# Reading a Nanobody Interface on a Small Helical Zinc Finger Protein

The target is a DNA-binding phage zinc finger domain-containing protein from Nocardiaceae, and the sequence shown may be one domain of it. The binder is a nanobody, a single antibody domain that meets its target mainly through three loops, CDR1 to CDR3.

The site poses a mixed chemical problem. One target helix offers greasy side chains (L4, V7, M8, L14) interleaved with polar and acidic ones (Q5, D9, H10, D11, S12). A second helix adds the small A55, A58 and A62 beside the charged R59. A binder has to cover grease, answer acid and fit closely against small residues, all at once.

Every structure and every change in binding described here is computed, judged from how a model rates the interface; none is measured. Residues are numbered sequentially along each chain.

Target sequence: MQNLQDVMDHDSALTVSCRDCGAAEGDPCTAPDRNGIRHPLTRFPAHPKRIKRAARIARLQAFDAERAAARAEAGQ

Starting binder sequence: QVQLVESGGGLVQAGDSLRLSCAASGRTISNDDMGWFRQALGKEREFVAVIMSSRDRTYYTDSVKGRFTISRDNAKNTVYLQMNSLKPEDTAVYYCARLERLLPGSTPVPDYKFYWGQGTQVTVSS

Predicted starting complex, target first:
């Protein structure tokens, strides 16, 4: 990968599984060639829905961490 | 506020090695996404290597892959770039950066903020 945004999207996607290609957490997305043989994606860092899901989960984790910090400060 | 100070640059010959250091102060960087970037004269700053907070996964631009290694030493709060088999095209100012993920508003793609060091010059003569 040649640009930072694609690297960051690829890395973020590894934190979740891909529902489009079946890649497990930690594994890169794949797509079949014209002969049906699967290869890592070449033009995109991951399947778009995987990137979106990873971003949504990261947002939820950030909100949960903020709430946990507020509860600890309040003595709960 | 993180402050990043690069060191270890210099003038070397093609085929030589150098190790750059990025010492951080004002913040513990052990859980941060960190990277090395470079800017050659007359060109835009480009990504060279990143080390991610999650499991220290590393990524490299294709032109340095196999020659450069990014690493971190949490005890020293420092990130390194080991540069082997240097080429004249590696000549640039090298910058360390902290990459902070920003929560995307309505967009599905995460945004990042950069905190830059001052840079260190690497010059590779043929």
């Amino acid at each position: 990968m040649q640009n930072l945004q694609d690297v960051m999207d690829h890395d973020s996607a590894l934190t979740v599984s891909c529902r489009d290609c079946g890649a497990a957490e930690g594994d890169p997305c794949t797509a079949p060639d014209r002969n049906g043989i699967r290869h890592p994606l070449t033009r995109f860092p991951a399947h778009p829905k995987r990137i979106k899901r990873a971003a949504r989960i990261a947002r939820l984790q950030a909100f949960d961490a903020e709430r946990a910090a507020a509860r600890a400060e309040a003595g709960q | 506020q993180v402050q990043l100070v690069e060191s270890g640059g210099g003038l070397v010959q093609a085929g030589d090695s150098l190790r750059l250091s990025c010492a951080a102060s004002g913040r513990t960087i052990s859980n941060d996404d960190m990277g090395w970037f470079r800017q050659a004269l007359g060109k835009e700053r480009e990504f060279v290597a990143v080390i991610m907070s999650s499991r220290d996964r590393t990524y490299y631009t294709d032109s340095v892959k196999g020659r450069f290694t990014i690493s971190r030493d949490n005890a020293k709060n420092t990130v390194y770039l080991q540069m082997n088999s240097l080429k004249p095209e590696d000549t640039a100012v090298y910058y360390c950066a902290r990459l902070e993920r920003l929560l995307p508003g309505s967009t599905p793609v995460p945004d990042y903020k950069f905190y830059w060091g001052q840079g260190t010059q690497v010059t590779v003569s043929s």

Each variant is compared with the parent, the best design up to that point.

## V50→Y, P108→L, Y112→R

In the starting design, V50 in CDR2 lies lightly against the target's L4 and V7. In CDR3, P108 rests on the target's K52 and Y112 covers its M8. Give me a call on V50→Y with P108→L and Y112→R: keep, cut, or indifferent?

Result: Cut; predicted binding worsens greatly, and the parent stays. The model finds no placement it trusts, so there are no new contacts to read. Swapping an aromatic ring for a charge over greasy M8 is a plausible cause, but three changes arrive together and none can be singled out.

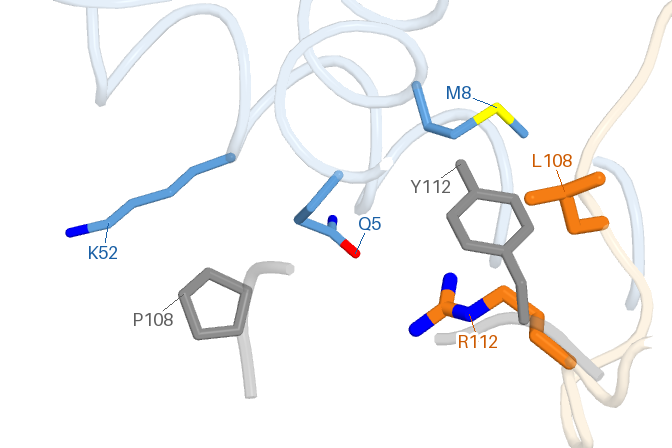
Close-up of P108→L and Y112→R laid onto the earlier design's pose, with the old side chains gray, the new ones orange and the target's Q5, M8 and K52 blue. Only one of the repeated predictions is pictured each time, with dashes for its possible hydrogen bonds; some don't hold up in repeat predictions, and the text doesn't count them.

## L99→T

L99, in CDR3, packs against the target's L4 and M8. If we introduce L99→T, should we expect the binder to improve?

Result: No, the prediction shows no meaningful change, and the parent stays. T99 keeps M8 but loses L4, while the backbone of P104 gains a hydrogen bond to the target's R59. The smaller, more polar side chain gives up some greasy contact, and the new bond may offset that.

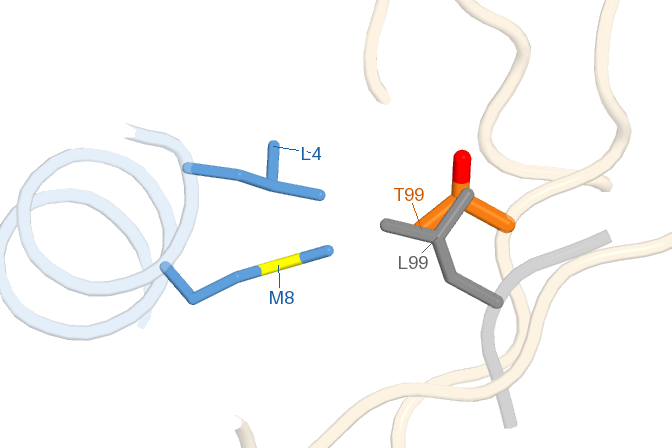
Close-up of L99→T with the target's L4 and M8.

## Y59→M

Y59, in CDR2, packs on the target's V7, H10 and D11 and also hydrogen-bonds to D11. Is the Y59→M variant a stronger or weaker binder than the parent?

Result: Weaker, and by a large margin in the prediction; the parent stays. No confident placement survives. Methionine is greasy but has no hydroxyl and no ring, so it probably cannot replace tyrosine where grease and acid meet.

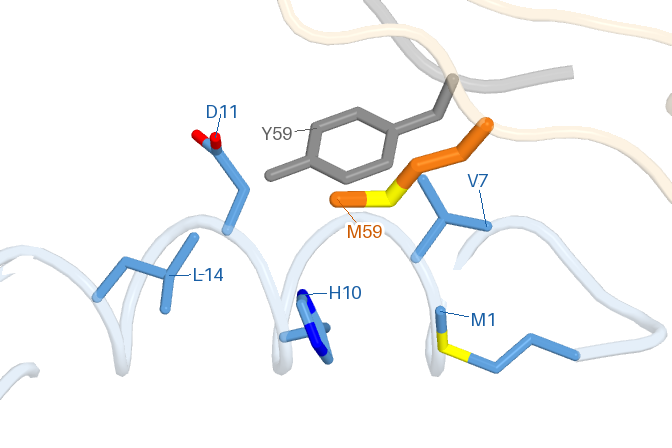
Close-up of Y59→M with the target's M1, V7, H10, D11 and L14.

## D33→I

D33, in CDR1, only grazes the target's M8. Could D33→I weaken the interaction with the target?

Result: Unlikely; it is predicted to strengthen it, and this variant becomes the new parent. I33 still makes only light contact with M8, and the salt bridge between the binder's R101 and the target's D11 disappears. The contacts alone therefore don't explain the gain. One inference is that removing a negative charge helps a binder facing an acidic patch.

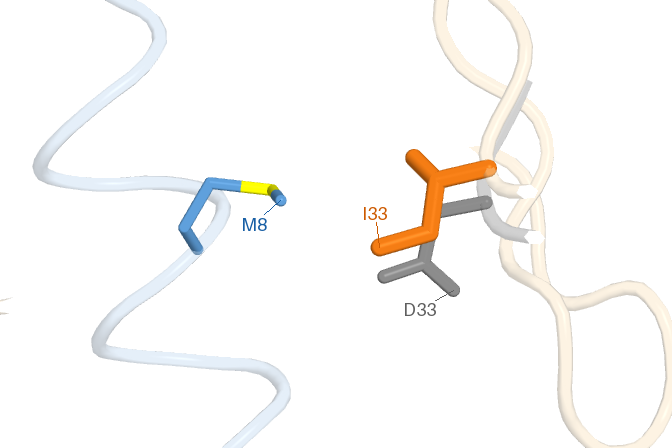
Close-up of D33→I with the target's M8.

## R57→L, P108→H

R57, in CDR2, forms a salt bridge with the target's D11. P108, in CDR3, lightly touches the target's K52 and A55. We would like to know whether the variant with R57→L and P108→H should be considered a downgrade from the parent.

Result: Yes, a large predicted downgrade; the parent stays. Again the model settles on no reliable placement. Leucine carries no charge to answer D11, which may matter most, but the change at P108 comes with it and the two can't be separated.

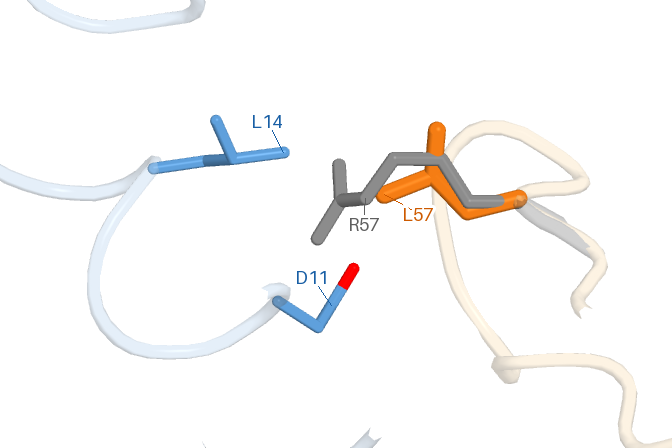
Close-up of R57→L laid onto the earlier design's pose, with the target's D11 and L14.

## P110→K, F114→L

Both positions are in CDR3. P110 brushes the target's Q5, and F114 packs on its L4. Give me a call on P110→K with F114→L: keep, cut, or indifferent?

Result: Keep; predicted binding improves, and the pair joins the parent. Neither new side chain holds a steady contact. Instead the whole pose shifts: L103 now packs on the target's R59, V109 packs on L4, and the backbone of T107 hydrogen-bonds to Q5. F47 loses L4, and M52 loses M8. The benefit seems to come from the new pose rather than from direct contact by K110 or L114, and the two changes share any credit.

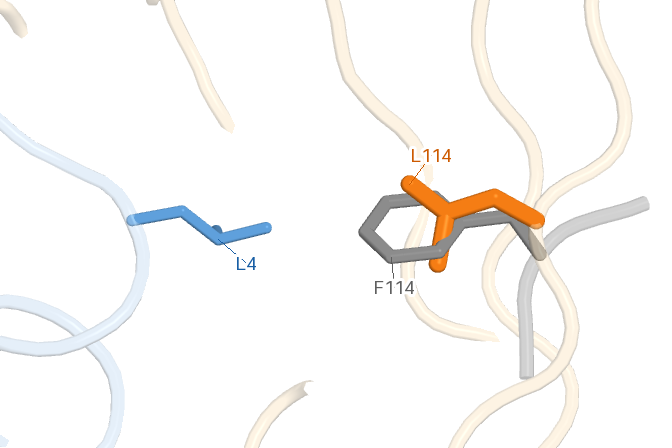
Close-up of F114→L with the target's L4.

## M52→F

In this parent M52, in CDR2, packs only on the target's D11. If we introduce M52→F, should we expect the binder to improve?

Result: No, predicted binding stays about level, and the parent stays. F52 reaches V7 and M8 as well as D11, and the backbone of P104 gains a hydrogen bond to R59. The contacts look richer, yet nothing in them explains why the prediction doesn't rise.

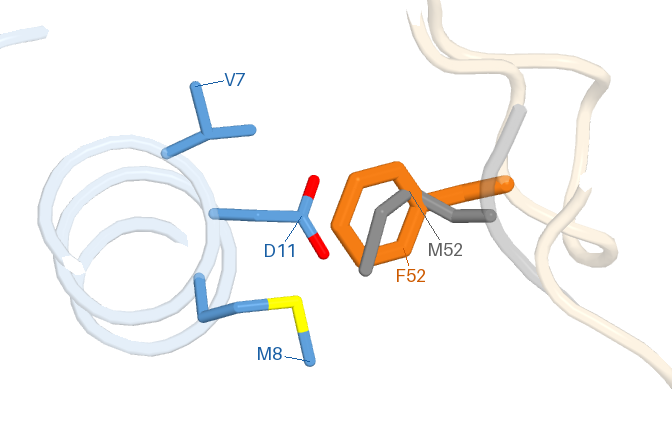
Close-up of M52→F with the target's V7, M8 and D11.

## L99→I

L99 now packs on the target's L4 alone. Is the L99→I variant stronger or weaker than the parent?

Result: Neither; it is predicted to be about on par, and the parent stays. I99 touches both L4 and M8, R101 packs on M8 and regains its salt bridge with D11, and P104 packs on A55. In exchange, the backbone hydrogen bonds from T107 and V109 to Q5 vanish, as does V109's packing on L4. Gains and losses plausibly cancel.

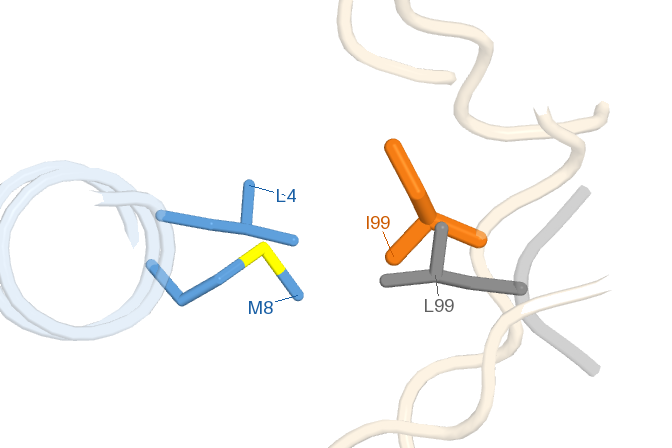
Close-up of L99→I with the target's L4 and M8.

## G105→Y, S106→D, P108→Q

These CDR3 residues all make light contacts: G105 with the target's A55, A58, R59 and A62, S106 with R59, and P108 with Q5. Could G105→Y, S106→D and P108→Q together weaken the interaction with the target?

Result: Yes, the prediction is weaker binding, and the parent stays. Y105 packs on R59 and A62, and P104 gains A62, but D106 finds no steady partner and Q108 only grazes Q5 and D9. L103 lets go of R59, and T61 loses its hydrogen bond to Q2. The bulky ring may push neighboring contacts aside, though the three changes can't be told apart.

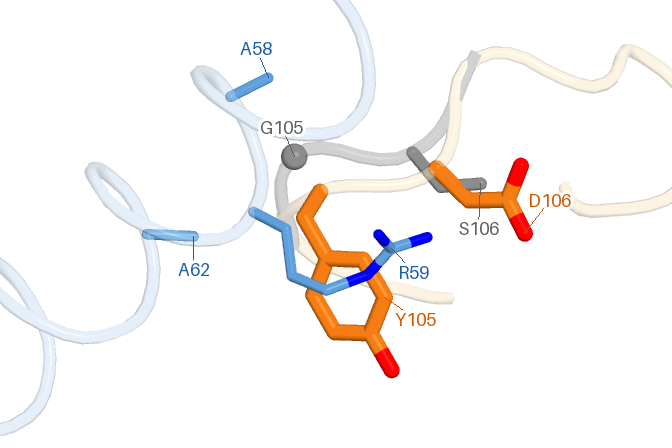
Close-up of G105→Y and S106→D with the target's A58, R59 and A62.

## Y59→G

Y59 packs on the target's M1, V7, H10 and D11 and hydrogen-bonds to D11. We would like to know whether the Y59→G variant should be considered a downgrade from the parent.

Result: Yes, a predicted downgrade; the parent stays. G59 merely grazes V7. F47 and V50 move onto L4, and V50 onto V7, but T61 loses its bond to Q2 and L103 its packing on R59. Glycine has no side chain to supply the ring or the hydroxyl, and the extra greasy contacts evidently don't make up for that.

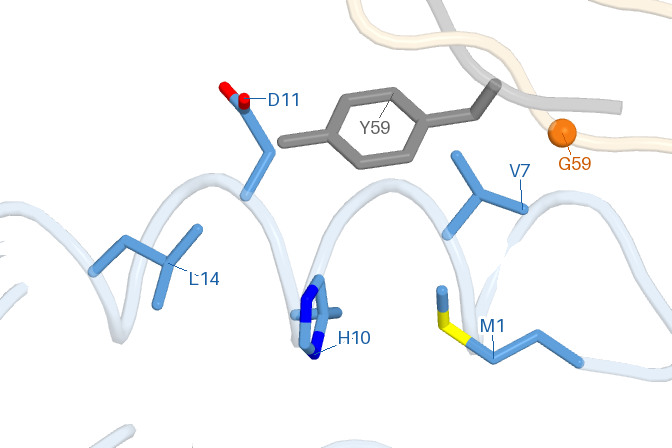
Close-up of Y59→G with the target's M1, V7, H10, D11 and L14.

## L103→W, T107→Y

In CDR3, L103 packs on the target's R59, and the backbone of T107 hydrogen-bonds to its Q5. Give me a call on L103→W with T107→Y: keep, cut, or indifferent?

Result: Cut; predicted binding worsens, and the parent stays. W103 holds no steady contact, and Y107 packs on S12 in place of the bond to Q5. F47 does gain L4. Two larger rings probably fit this loop poorly, but the pair leaves open which one does the harm.

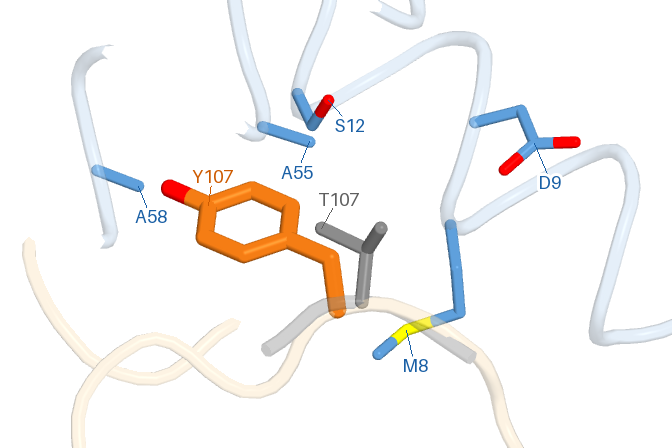
Close-up of T107→Y with the target's M8, D9, S12, A55 and A58.

## M52→F, Y112→F, L114→F

M52 packs on the target's D11, Y112 packs on its M8, and L114 has no steady contact. If we introduce M52→F, Y112→F and L114→F, should we expect the binder to improve?

Result: Yes, improvement is predicted, and all three changes enter the parent. F52 covers V7, M8 and D11, F112 stays on M8, and F114 packs on L4, where F47 joins it. Y59 adds a hydrogen bond to H10, and Y60 pairs with M1 backbone to backbone. Contacts from I33 to M8, T61 to Q2 and L103 to R59 are lost. Aromatic rings suit this greasy strip. Since M52→F alone is flat in the earlier parent, the gain seems to need the other changes, alone or in combination.

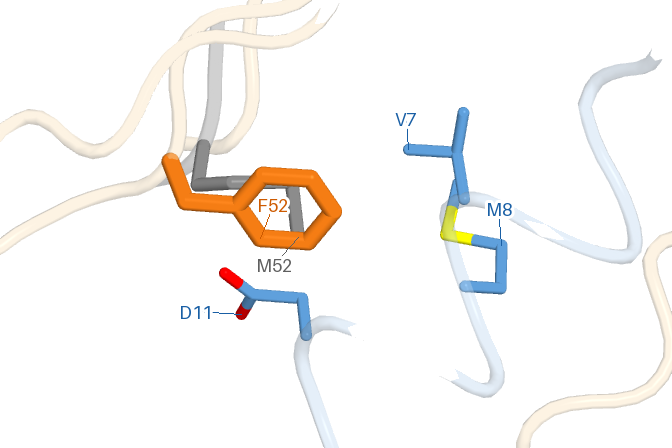
Close-up of M52→F with the target's V7, M8 and D11.

## F52→K, T107→M, F114→S

F52 packs on the target's V7, M8 and D11, and F114 on its L4. T107 hydrogen-bonds to Q5 through its backbone, and it also packs on M8 and D9 and hydrogen-bonds to D9. Is the variant with F52→K, T107→M and F114→S stronger or weaker than the parent?

Result: Weaker, by a large predicted margin; the parent stays. The binder's K52 gains a salt bridge with D11 but gives up V7 and M8. M107 only grazes Q5, and S114 touches nothing steadily. Y59 loses H10, while Y60 and D62 lose their backbone pairing with M1. One added charge probably can't repay so much lost greasy and polar contact, though the blame is shared.

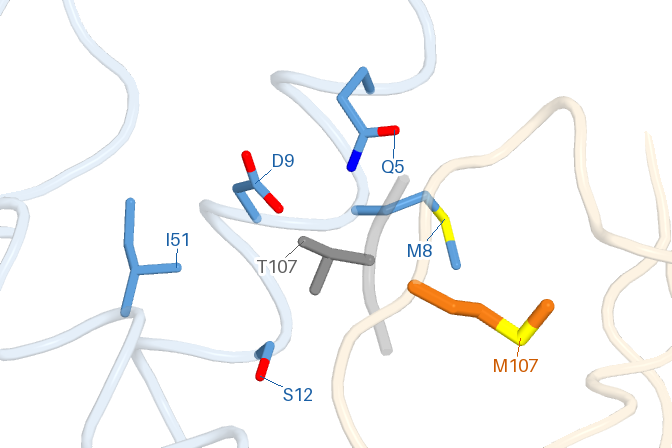
Close-up of T107→M with the target's Q5, M8, D9, S12 and I51.

## R57→G, G105→Y, F112→L

R57 forms a salt bridge with the target's D11 and packs on L14. G105 lightly touches S12, A55 and A58, and F112 packs on M8. Could R57→G, G105→Y and F112→L together weaken the interaction with the target?

Result: Yes, weaker binding is predicted, and the parent stays. G57 contacts nothing steadily, Y105 packs on A58 and R59, and L112 keeps M8. V50 gains V7, but L99 loses M8, P104 loses R59, and T107 loses its packing on D9. Losing the positive charge opposite D11 is a likely contributor, not a proven one.

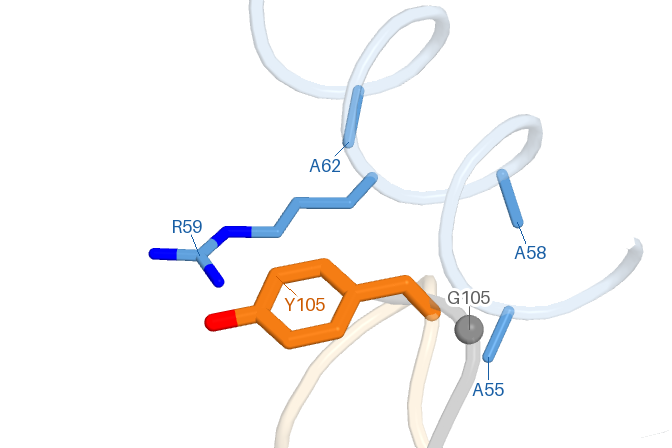
Close-up of G105→Y with the target's A55, A58, R59 and A62.

## G105→S

G105 again makes only light contact with the target's S12, A55 and A58. We would like to know whether the G105→S variant should be considered a downgrade from the parent.

Result: Yes, a predicted downgrade; the parent stays. S105 packs on A55, A58 and R59, yet P104 loses R59. Even a small added side chain may crowd this spot, so more contact at one residue need not mean a better interface.

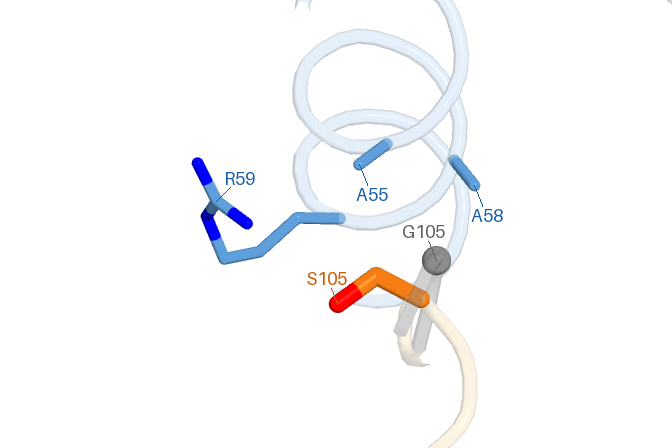
Close-up of G105→S with the target's A55, A58 and R59.

## R55→F

R55, in CDR2, only brushes the target's E25. Give me a call on R55→F: keep, cut, or indifferent?

Result: Indifferent; predicted binding is flat, and the parent stays. F55 has no steady contact. The arginine was contributing little here, so little seems to be lost.

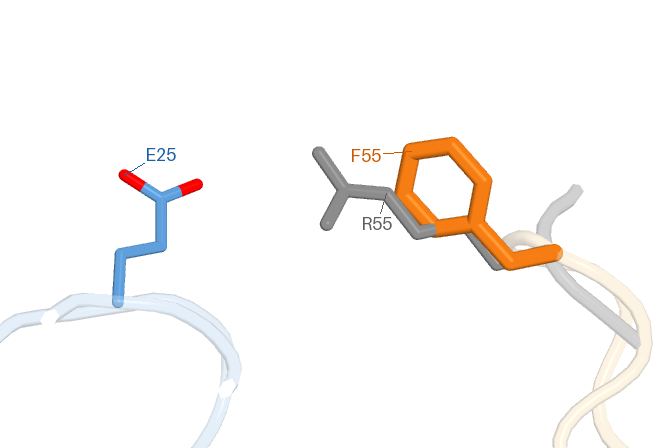
Close-up of R55→F with the target's E25.

## The best design

The best design is the parent that emerges from M52→F, Y112→F and L114→F. Relative to the start it carries D33→I, M52→F, P110→K and Y112→F, with position 114 back to its original phenylalanine. It is predicted to bind far better than the starting design, though whether it binds in reality is unknown.

Final binder sequence: QVQLVESGGGLVQAGDSLRLSCAASGRTISNDIMGWFRQALGKEREFVAVIFSSRDRTYYTDSVKGRFTISRDNAKNTVYLQMNSLKPEDTAVYYCARLERLLPGSTPVKDFKFYWGQGTQVTVSS

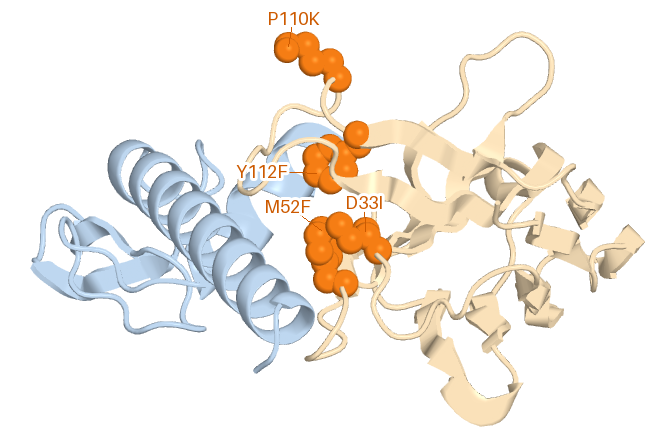
The whole final complex, with the target pale blue, the binder pale orange and the side chains that differ from the start shown as orange spheres.

## What this target wants from a binder

The predictions favor an aromatic, mostly greasy surface over the target's L4, V7 and M8. In the best design F37, F47 and F114 cover L4, F52 spans V7 and M8, and F112 sits on M8. The support for phenylalanine at 52, 112 and 114 comes from combined changes, and leucine at 114 also appears in an improved variant, so no single ring is proven essential.

Y59 is the clearest anchor. Methionine and glycine, each tried alone, both lower predicted binding, which favors a side chain with both a ring and a hydroxyl near H10 and D11. R57 likely matters for its positive charge opposite D11, though both of its replacements came with other changes. At position 33, losing the aspartate helps on its own.

Position 105 favors glycine: serine alone is worse, and tyrosine appears only in weaker variants. T107 is best left alone on present evidence, since its two replacements both sit in losing combinations. Positions 99 and 55 tolerate the changes tried. What to avoid, then, is bulk at 105, the loss of Y59, and trading greasy cover for a lone charge.